The binder covers a helix near the N-terminus of a RING-type E3 ubiquitin transferase from Vigna, together with loop residues near its C-terminus. The helix presents a stripe of isoleucine and leucine side chains bordered by charged residues.

Target sequence: MFIFDDDEVGDTETHEIRRELSEIKVCIIDKAMTTLPPVKCFREDQMKESQSDCCICLEEFKNGDFIQPFGVCIHEFHSLCINYWVHSGNISCPLCRKKMPILL

Starting minibinder, 77 residues: SREIEFFLEVLLTLRKMLKNGESFKEILEVVEESVGKVSNPMLKRMLRLIKRIVKKGLSKELLQEAIDFFIEIAENQ

Here is the predicted structure of the unmutated complex.
């Protein structure tokens, strides 16, 4: 029988602080993400002149993919890819490094 | 805003105090004074987190991490 008490894993207060810091980071990032343009659904019939890759995962956009415009620049990414990128602590566009605005 | 500018000034002061090897007691005094001077709930939450790290005597590395992140946020206004 395993015990999941934080006291067994290590310094409980340090873990609680890191959790709170992470929660603050997520709260700020989630609020910032609401300022981005609406997510788009990639349509195959629009591929003729605008086929492009997500530079985060290096895969082509495919029919049905959700595409997130970054807003402060022209660059776009798979919605999940940019979400992961930003929640990893990066508030800048992966391609041009323009920063998304933070609302406190 | 003036409150965010004040917040950033406090954070930069704390980072300098930490670099200079000032005690957690000295850092705590600055943080406690500063919490009462901001009204924005998120800024208070951030300062209270720093206060908790310092008051509990937690690691210098954790304190540095929090301060650096909050500086980045405040500068991106």
């Amino acid at each position: 029988m395993f015990i999941f008490d934080d006291d067994e894993v290590g310094d409980t207060e340090t873990h609680e602080i890191r959790r709170e810091l992470s929660e603050i980071k997520v709260c700020i990032i989630d609020k910032a993400m609401t300022t981005l343009p609406p997510v788009k659904c990639f349509r195959e019939d629009q591929m003729k002149e605008s086929q492009s890759d997500c530079c985060i995962c290096l895969e082509e956009f495919k029919n049905g993919d959700f595409i997130q415009p970054f807003g402060v620049c022209i660059h776009e990414f798979h919605s999940l890819c940019i979400n992961y990128w930003v929640h990893s602590g990066n508030i800048s566009c992966p391609l041009c490094r323009k920063k998304m605005p933070i609302l406190l | 805003s003036r409150e965010i500018e004040f917040f950033l000034e406090v954070l930069l002061t704390l980072r300098k105090m930490l670099k200079n090897g000032e005690s957690f007691k000295e850092i705590l005094e600055v943080v406690e004074e500063s919490v009462g001077k901001v009204s924005n709930p998120m800024l208070k939450r951030m300062l209270r987190l720093i206060k908790r790290i310092v008051k509990k005597g937690l690691s210098k590395e954790l304190l540095q991490e929090a301060i650096d992140f909050f500086i980045e946020i405040a500068e991106n206004q």

Binder helices 3 and 4 lie against the stripe, formed by target Ile17, Leu21, Ile24 and Ile28. All structures and binding effects here are computed, not measured. Each variant is compared with the parent sequence, the best design so far, which changes only upon a predicted improvement. Mutations always refer to the binder.

## Variant 1: Leu49Lys

Leu49, in helix 3, rests against target Ile17, Glu20 and Leu21. Lysine is predicted to impair binding and is not retained. It forms a salt bridge with Glu20 but leaves both hydrophobic residues, while binder Arg45 loses its salt bridges. The new charge pair probably cannot repay the lost packing and displaced interactions.

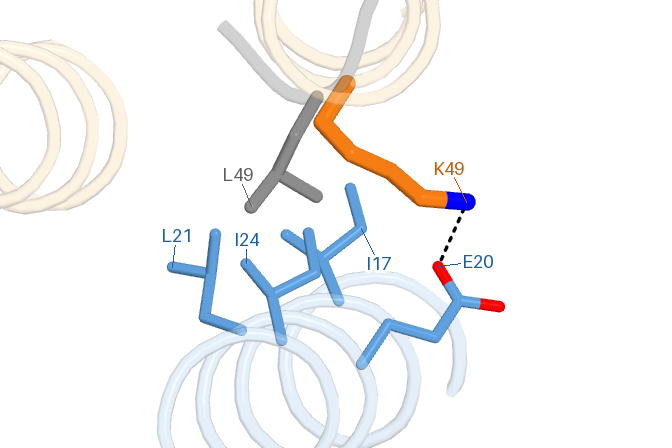
Leu49Lys, with the old side chain gray, the new one orange, and target Ile17, Glu20, Leu21 and Ile24 blue. Only one of the repeated predictions is pictured each time, with dashes for its possible hydrogen bonds; the text goes by what most predictions agree on, which may be fewer bonds.

## Variant 2: Asn40Ile/Lys56Phe

Loop residue Asn40 grazes target Leu104, and Lys56 in helix 3 contacts target Glu13. The pair is predicted to be tolerated. Both replacements keep the same partners, apparently finding little additional nonpolar surface to bury.

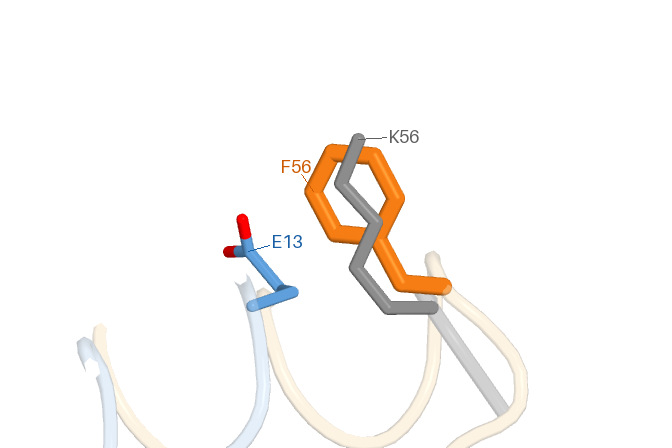
Lys56Phe beside target Glu13.

## Variant 3: Asn76Leu

Asn76, in the binder's tail, contacts target Lys99 and Ile102 and hydrogen-bonds to the Met100 backbone. Leucine is computed to be neutral. It gives up that bond but reaches target Ile91, which may compensate.

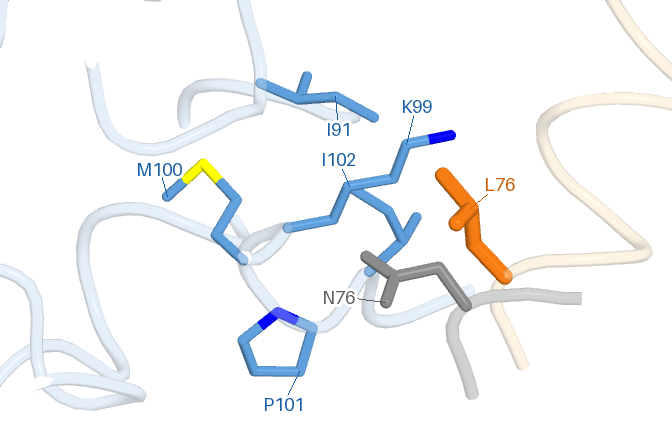
Asn76Leu with target Ile91 and Lys99 through Ile102.

## Variant 4: Arg45Lys/Ala66Phe

Arg45, in helix 3, forms salt bridges with target Glu20 and Glu23 and touches Ile24; Ala66, in helix 4, scarcely reaches target Leu21. Predicted binding is essentially unchanged. Lys45 keeps only Ile24, while Phe66 meets target Ile17 and Leu21 as binder Leu49 loses them. The ring seems to redistribute packing more than add to it.

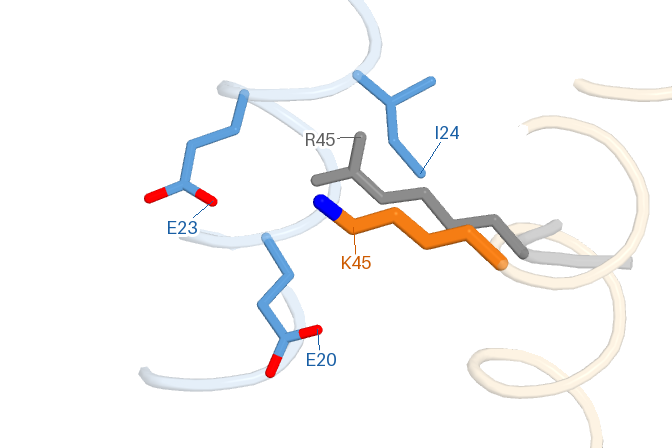
Arg45Lys near target Glu20, Glu23 and Ile24.

## Variant 5: Phe69Leu

Phe69, in helix 4, lies against target Lys25. Leucine is predicted to be tolerated. It retains that contact and adds target Leu21, suggesting that an aromatic ring is unnecessary here.

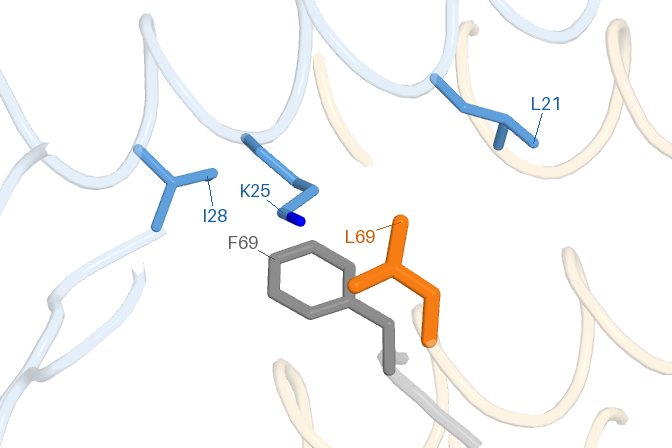
Phe69Leu with target Leu21, Lys25 and Ile28.

## Variant 6: Asn76Trp

Tryptophan replaces the asparagine that engages target Lys99, Met100 and Ile102. The computed effect is neutral. Trp76 contacts target Ile28, Ile91 and Ile102, but the lost hydrogen bond and reduced packing by binder Ile73 and Gln77 may cancel any benefit.

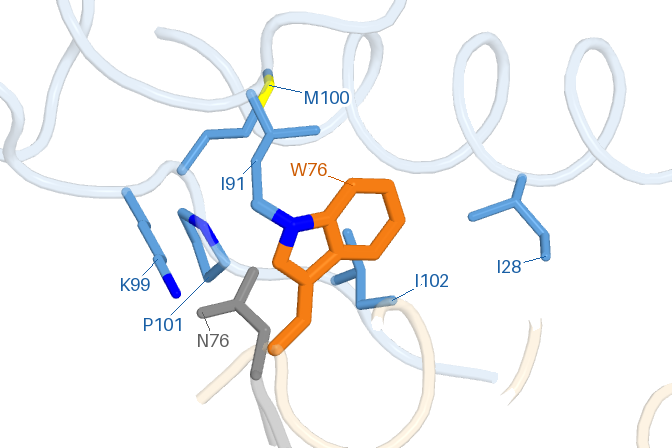
Asn76Trp among target Ile28, Ile91 and Lys99 through Ile102.

## Variant 7: Lys56Arg/Glu65Asn

Lys56 touches target Glu13, while Glu65 in helix 4 pairs with target Arg18 and contacts Leu21. Together the mutations leave predicted binding about the same. Arg56 gains a salt bridge to Glu13 as binder Arg52 loses its own, and Asn65 has no stable partner. These bordering charge pairs appear to be negotiable.

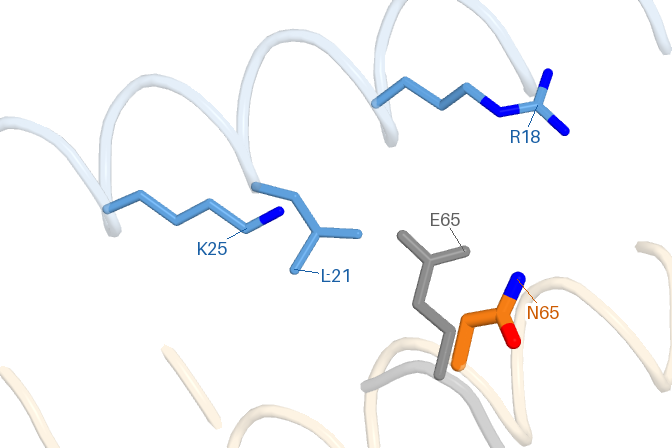
Glu65Asn opposite target Arg18, Leu21 and Lys25.

## Variant 8: Arg52His/Leu62Gln

Arg52, in helix 3, bridges target Glu13 and Glu16 and touches Ile17; Leu62, in helix 4, covers target Ile17 and Arg18. The combination is computed to be unfavorable and is discarded. His52 keeps only Ile17, Gln62 merely brushes target Thr14 and Arg18, and binder Glu65 loses its salt bridge. Lost positive charge, lost hydrophobic cover or both could be responsible.

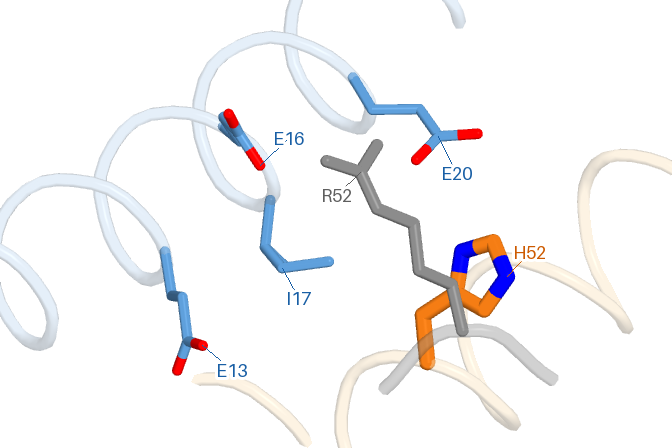
Arg52His with target Glu13, Glu16, Ile17 and Glu20.

## Variant 9: Ile53Val/Lys56Arg

In helix 3, Ile53 contacts target Ile17 and Lys56 contacts target Glu13. These conservative mutations are predicted to be tolerated. The shorter valine still reaches Ile17 and Arg56 forms a salt bridge with Glu13, so the local fit seems preserved.

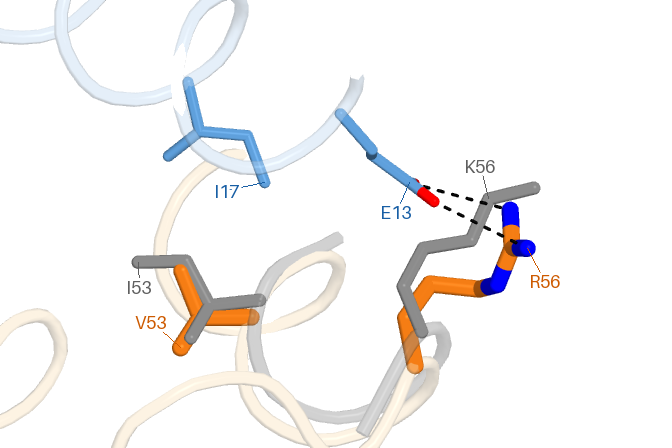
Ile53Val/Lys56Arg beside target Glu13 and Ile17.

## Variant 10: Lys56Arg

The lysine next to target Glu13 now changes alone. The mutation is computed to be neutral. The salt bridge to Glu13 forms again, perhaps adding little because water competes for both charges.

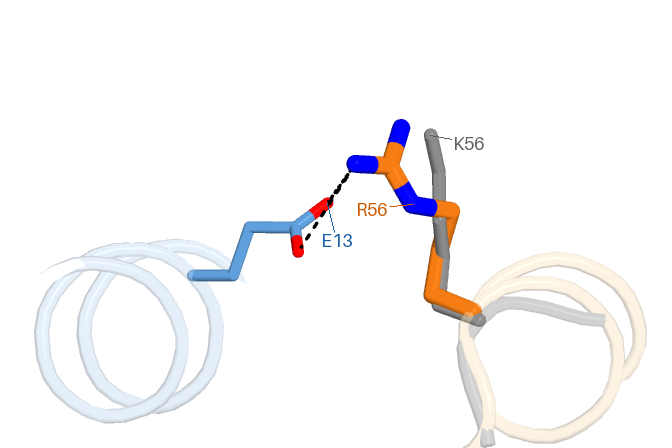
Lys56Arg and target Glu13.

## Variant 11: Ile4Ala/Arg52Lys

Ile4, in helix 1, touches target Leu104, and Arg52 engages target Glu13, Glu16 and Ile17. Predicted binding holds steady. Ala4 loses Leu104, but binder Leu43 takes it up. Lys52 keeps Ile17 and pairs with target Glu20, while binder Lys56 pairs with Glu13. Positive charge near this acidic patch may matter more than the exact pairing.

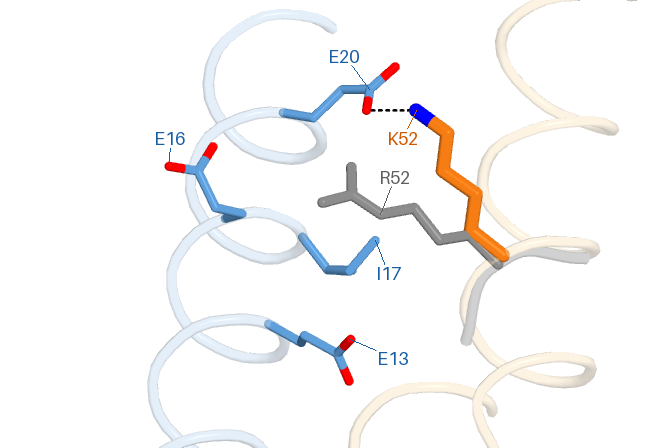
Arg52Lys with target Glu13, Glu16, Ile17 and Glu20.

## Variant 12: Glu65Leu

Glu65 forms a salt bridge with target Arg18 and lies against Leu21. Leucine is predicted to be tolerated. It only skims those residues, which suggests, as does the asparagine variant, that this position contributes little.

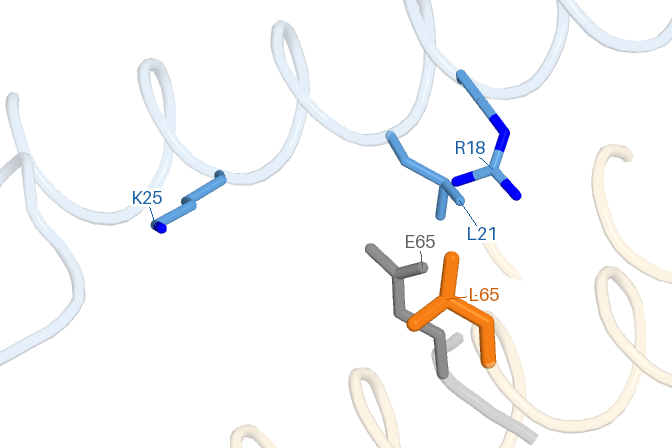
Glu65Leu opposite target Arg18, Leu21 and Lys25.

## Variant 13: Leu58His

Leu58, in the loop between helices 3 and 4, touches target Glu13. Histidine makes no appreciable computed difference. It also reaches target Thr14 and Ile17, so broader contact alone does not appear sufficient.

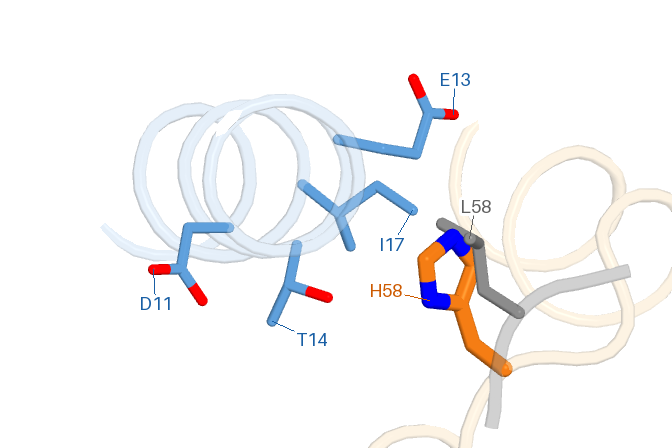
Leu58His near target Asp11, Glu13, Thr14 and Ile17.

## Variant 14: Glu72Ser

Glu72, in helix 4, makes marginal contact with target Ile91. Serine is computed to be neutral. It has no persistent target contact, and there is probably little to lose here in this parent sequence.

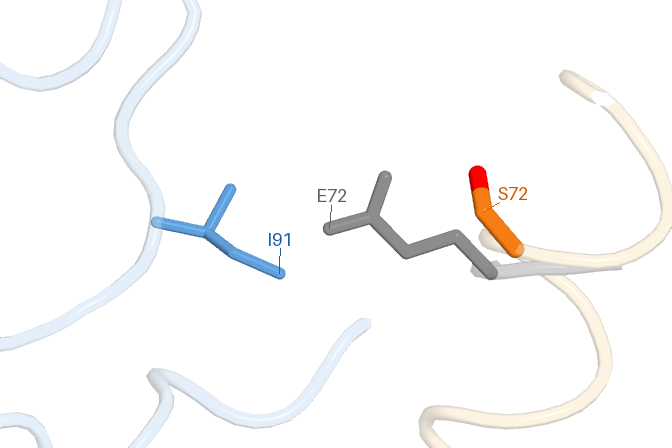
Glu72Ser beside target Ile91.

## Variant 15: Asn76Pro

In the parent sequence, still the starting design, Asn76 contacts target Lys99 and Ile102 and bonds to the Met100 backbone. Proline is predicted to improve binding, and this variant becomes the parent sequence.

Pro76 itself hardly meets Lys99, but binder Glu72 and Glu75 gain backbone hydrogen bonds with that residue. Meanwhile, binder Ile73 leaves target Ile102 and Leu104, and binder Gln77 loses its bond to Ile102. Because leucine and tryptophan are neutral here, hydrophobicity is an unlikely explanation. Proline restricts the backbone and may redirect the end of helix 4 and the tail toward Lys99.

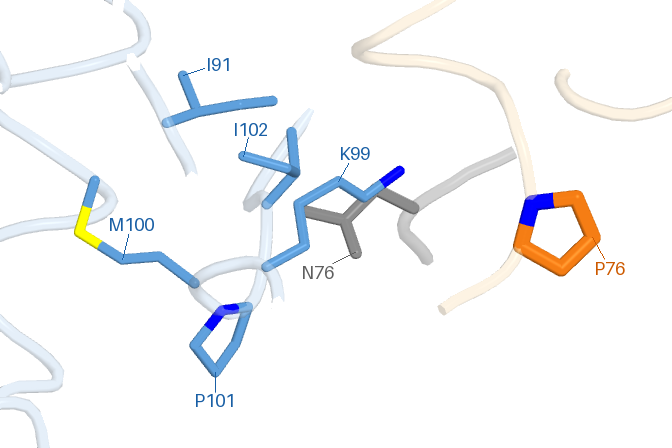
Asn76Pro with target Ile91 and Lys99 through Ile102.

## Variant 16: Gln77Asn

With Pro76 in place, terminal Gln77 lies against target Lys99 and hydrogen-bonds to the backbones of Lys99 and Met100. Asparagine is predicted to be tolerated, leaving the parent sequence unchanged. It keeps the Lys99 interactions but loses the Met100 bond, which seems dispensable.

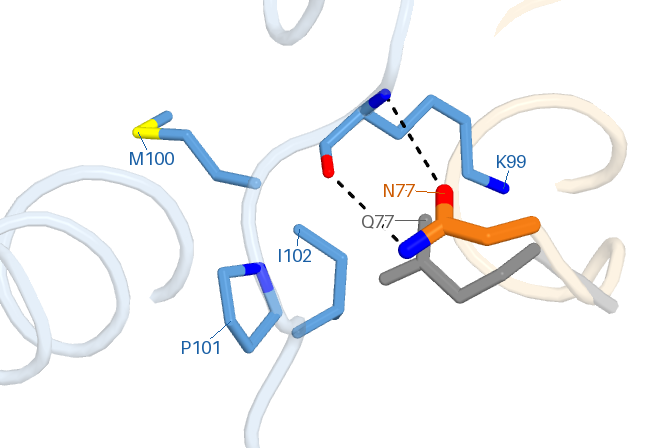
Gln77Asn alongside target Lys99 through Ile102.

## Variant 17: Ile73Val/Gln77Asn

Ile73, in helix 4, now contacts only target Ile28, while Gln77 engages target Lys99 and Met100. The pair is predicted to be advantageous and is carried forward. Val73 keeps Ile28 and regains target Leu104, and Asn77 touches Lys99 without hydrogen bonds to the target backbone. Since Gln77Asn alone is neutral, the gain probably comes from valine fitting better beside the target loop, although it may depend on Asn77.

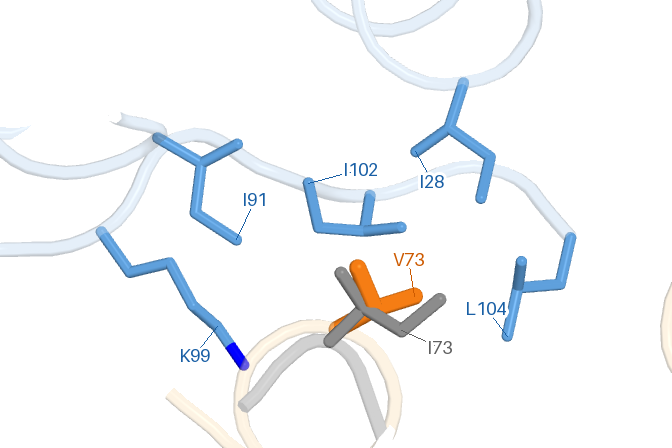
Ile73Val among target Ile28, Ile91, Lys99, Ile102 and Leu104.

## Final design and target preferences

The best design, Ile73Val/Asn76Pro/Gln77Asn, is computed to be far more favorable than the starting design, and its interface is predicted with confidence.

Final sequence: SREIEFFLEVLLTLRKMLKNGESFKEILEVVEESVGKVSNPMLKRMLRLIKRIVKKGLSKELLQEAIDFFIEVAEPN

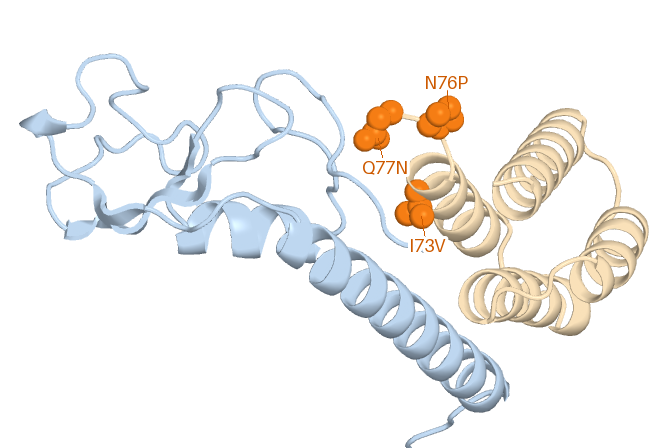
The final complex, with the target pale blue, the binder pale orange and the side chains that differ from the start as orange spheres.

The predictions favor hydrophobic cover over target Ile17, Leu21, Ile24 and Ile28, supplied by binder Met46, Leu49, Ile53, Leu62, Phe70 and Val73. Beside the target's glutamates, binder position 52 accepts arginine or lysine, and individual salt bridges from positions 45, 56 and 65 appear less important. At the target's C-terminal loop, the predictions favor binder Pro76, accompanied by backbone hydrogen bonds from positions 72 and 75 to target Lys99, and a compact Val73, tested together with Asn77.

Larger side chains at binder positions 66 and 76 bring no predicted gain in the variants tried. The changes the predictions argue against are lysine at position 49 and the combined loss of positive charge at 52 and hydrophobic character at 62, both of which withdraw nonpolar contact from target Ile17.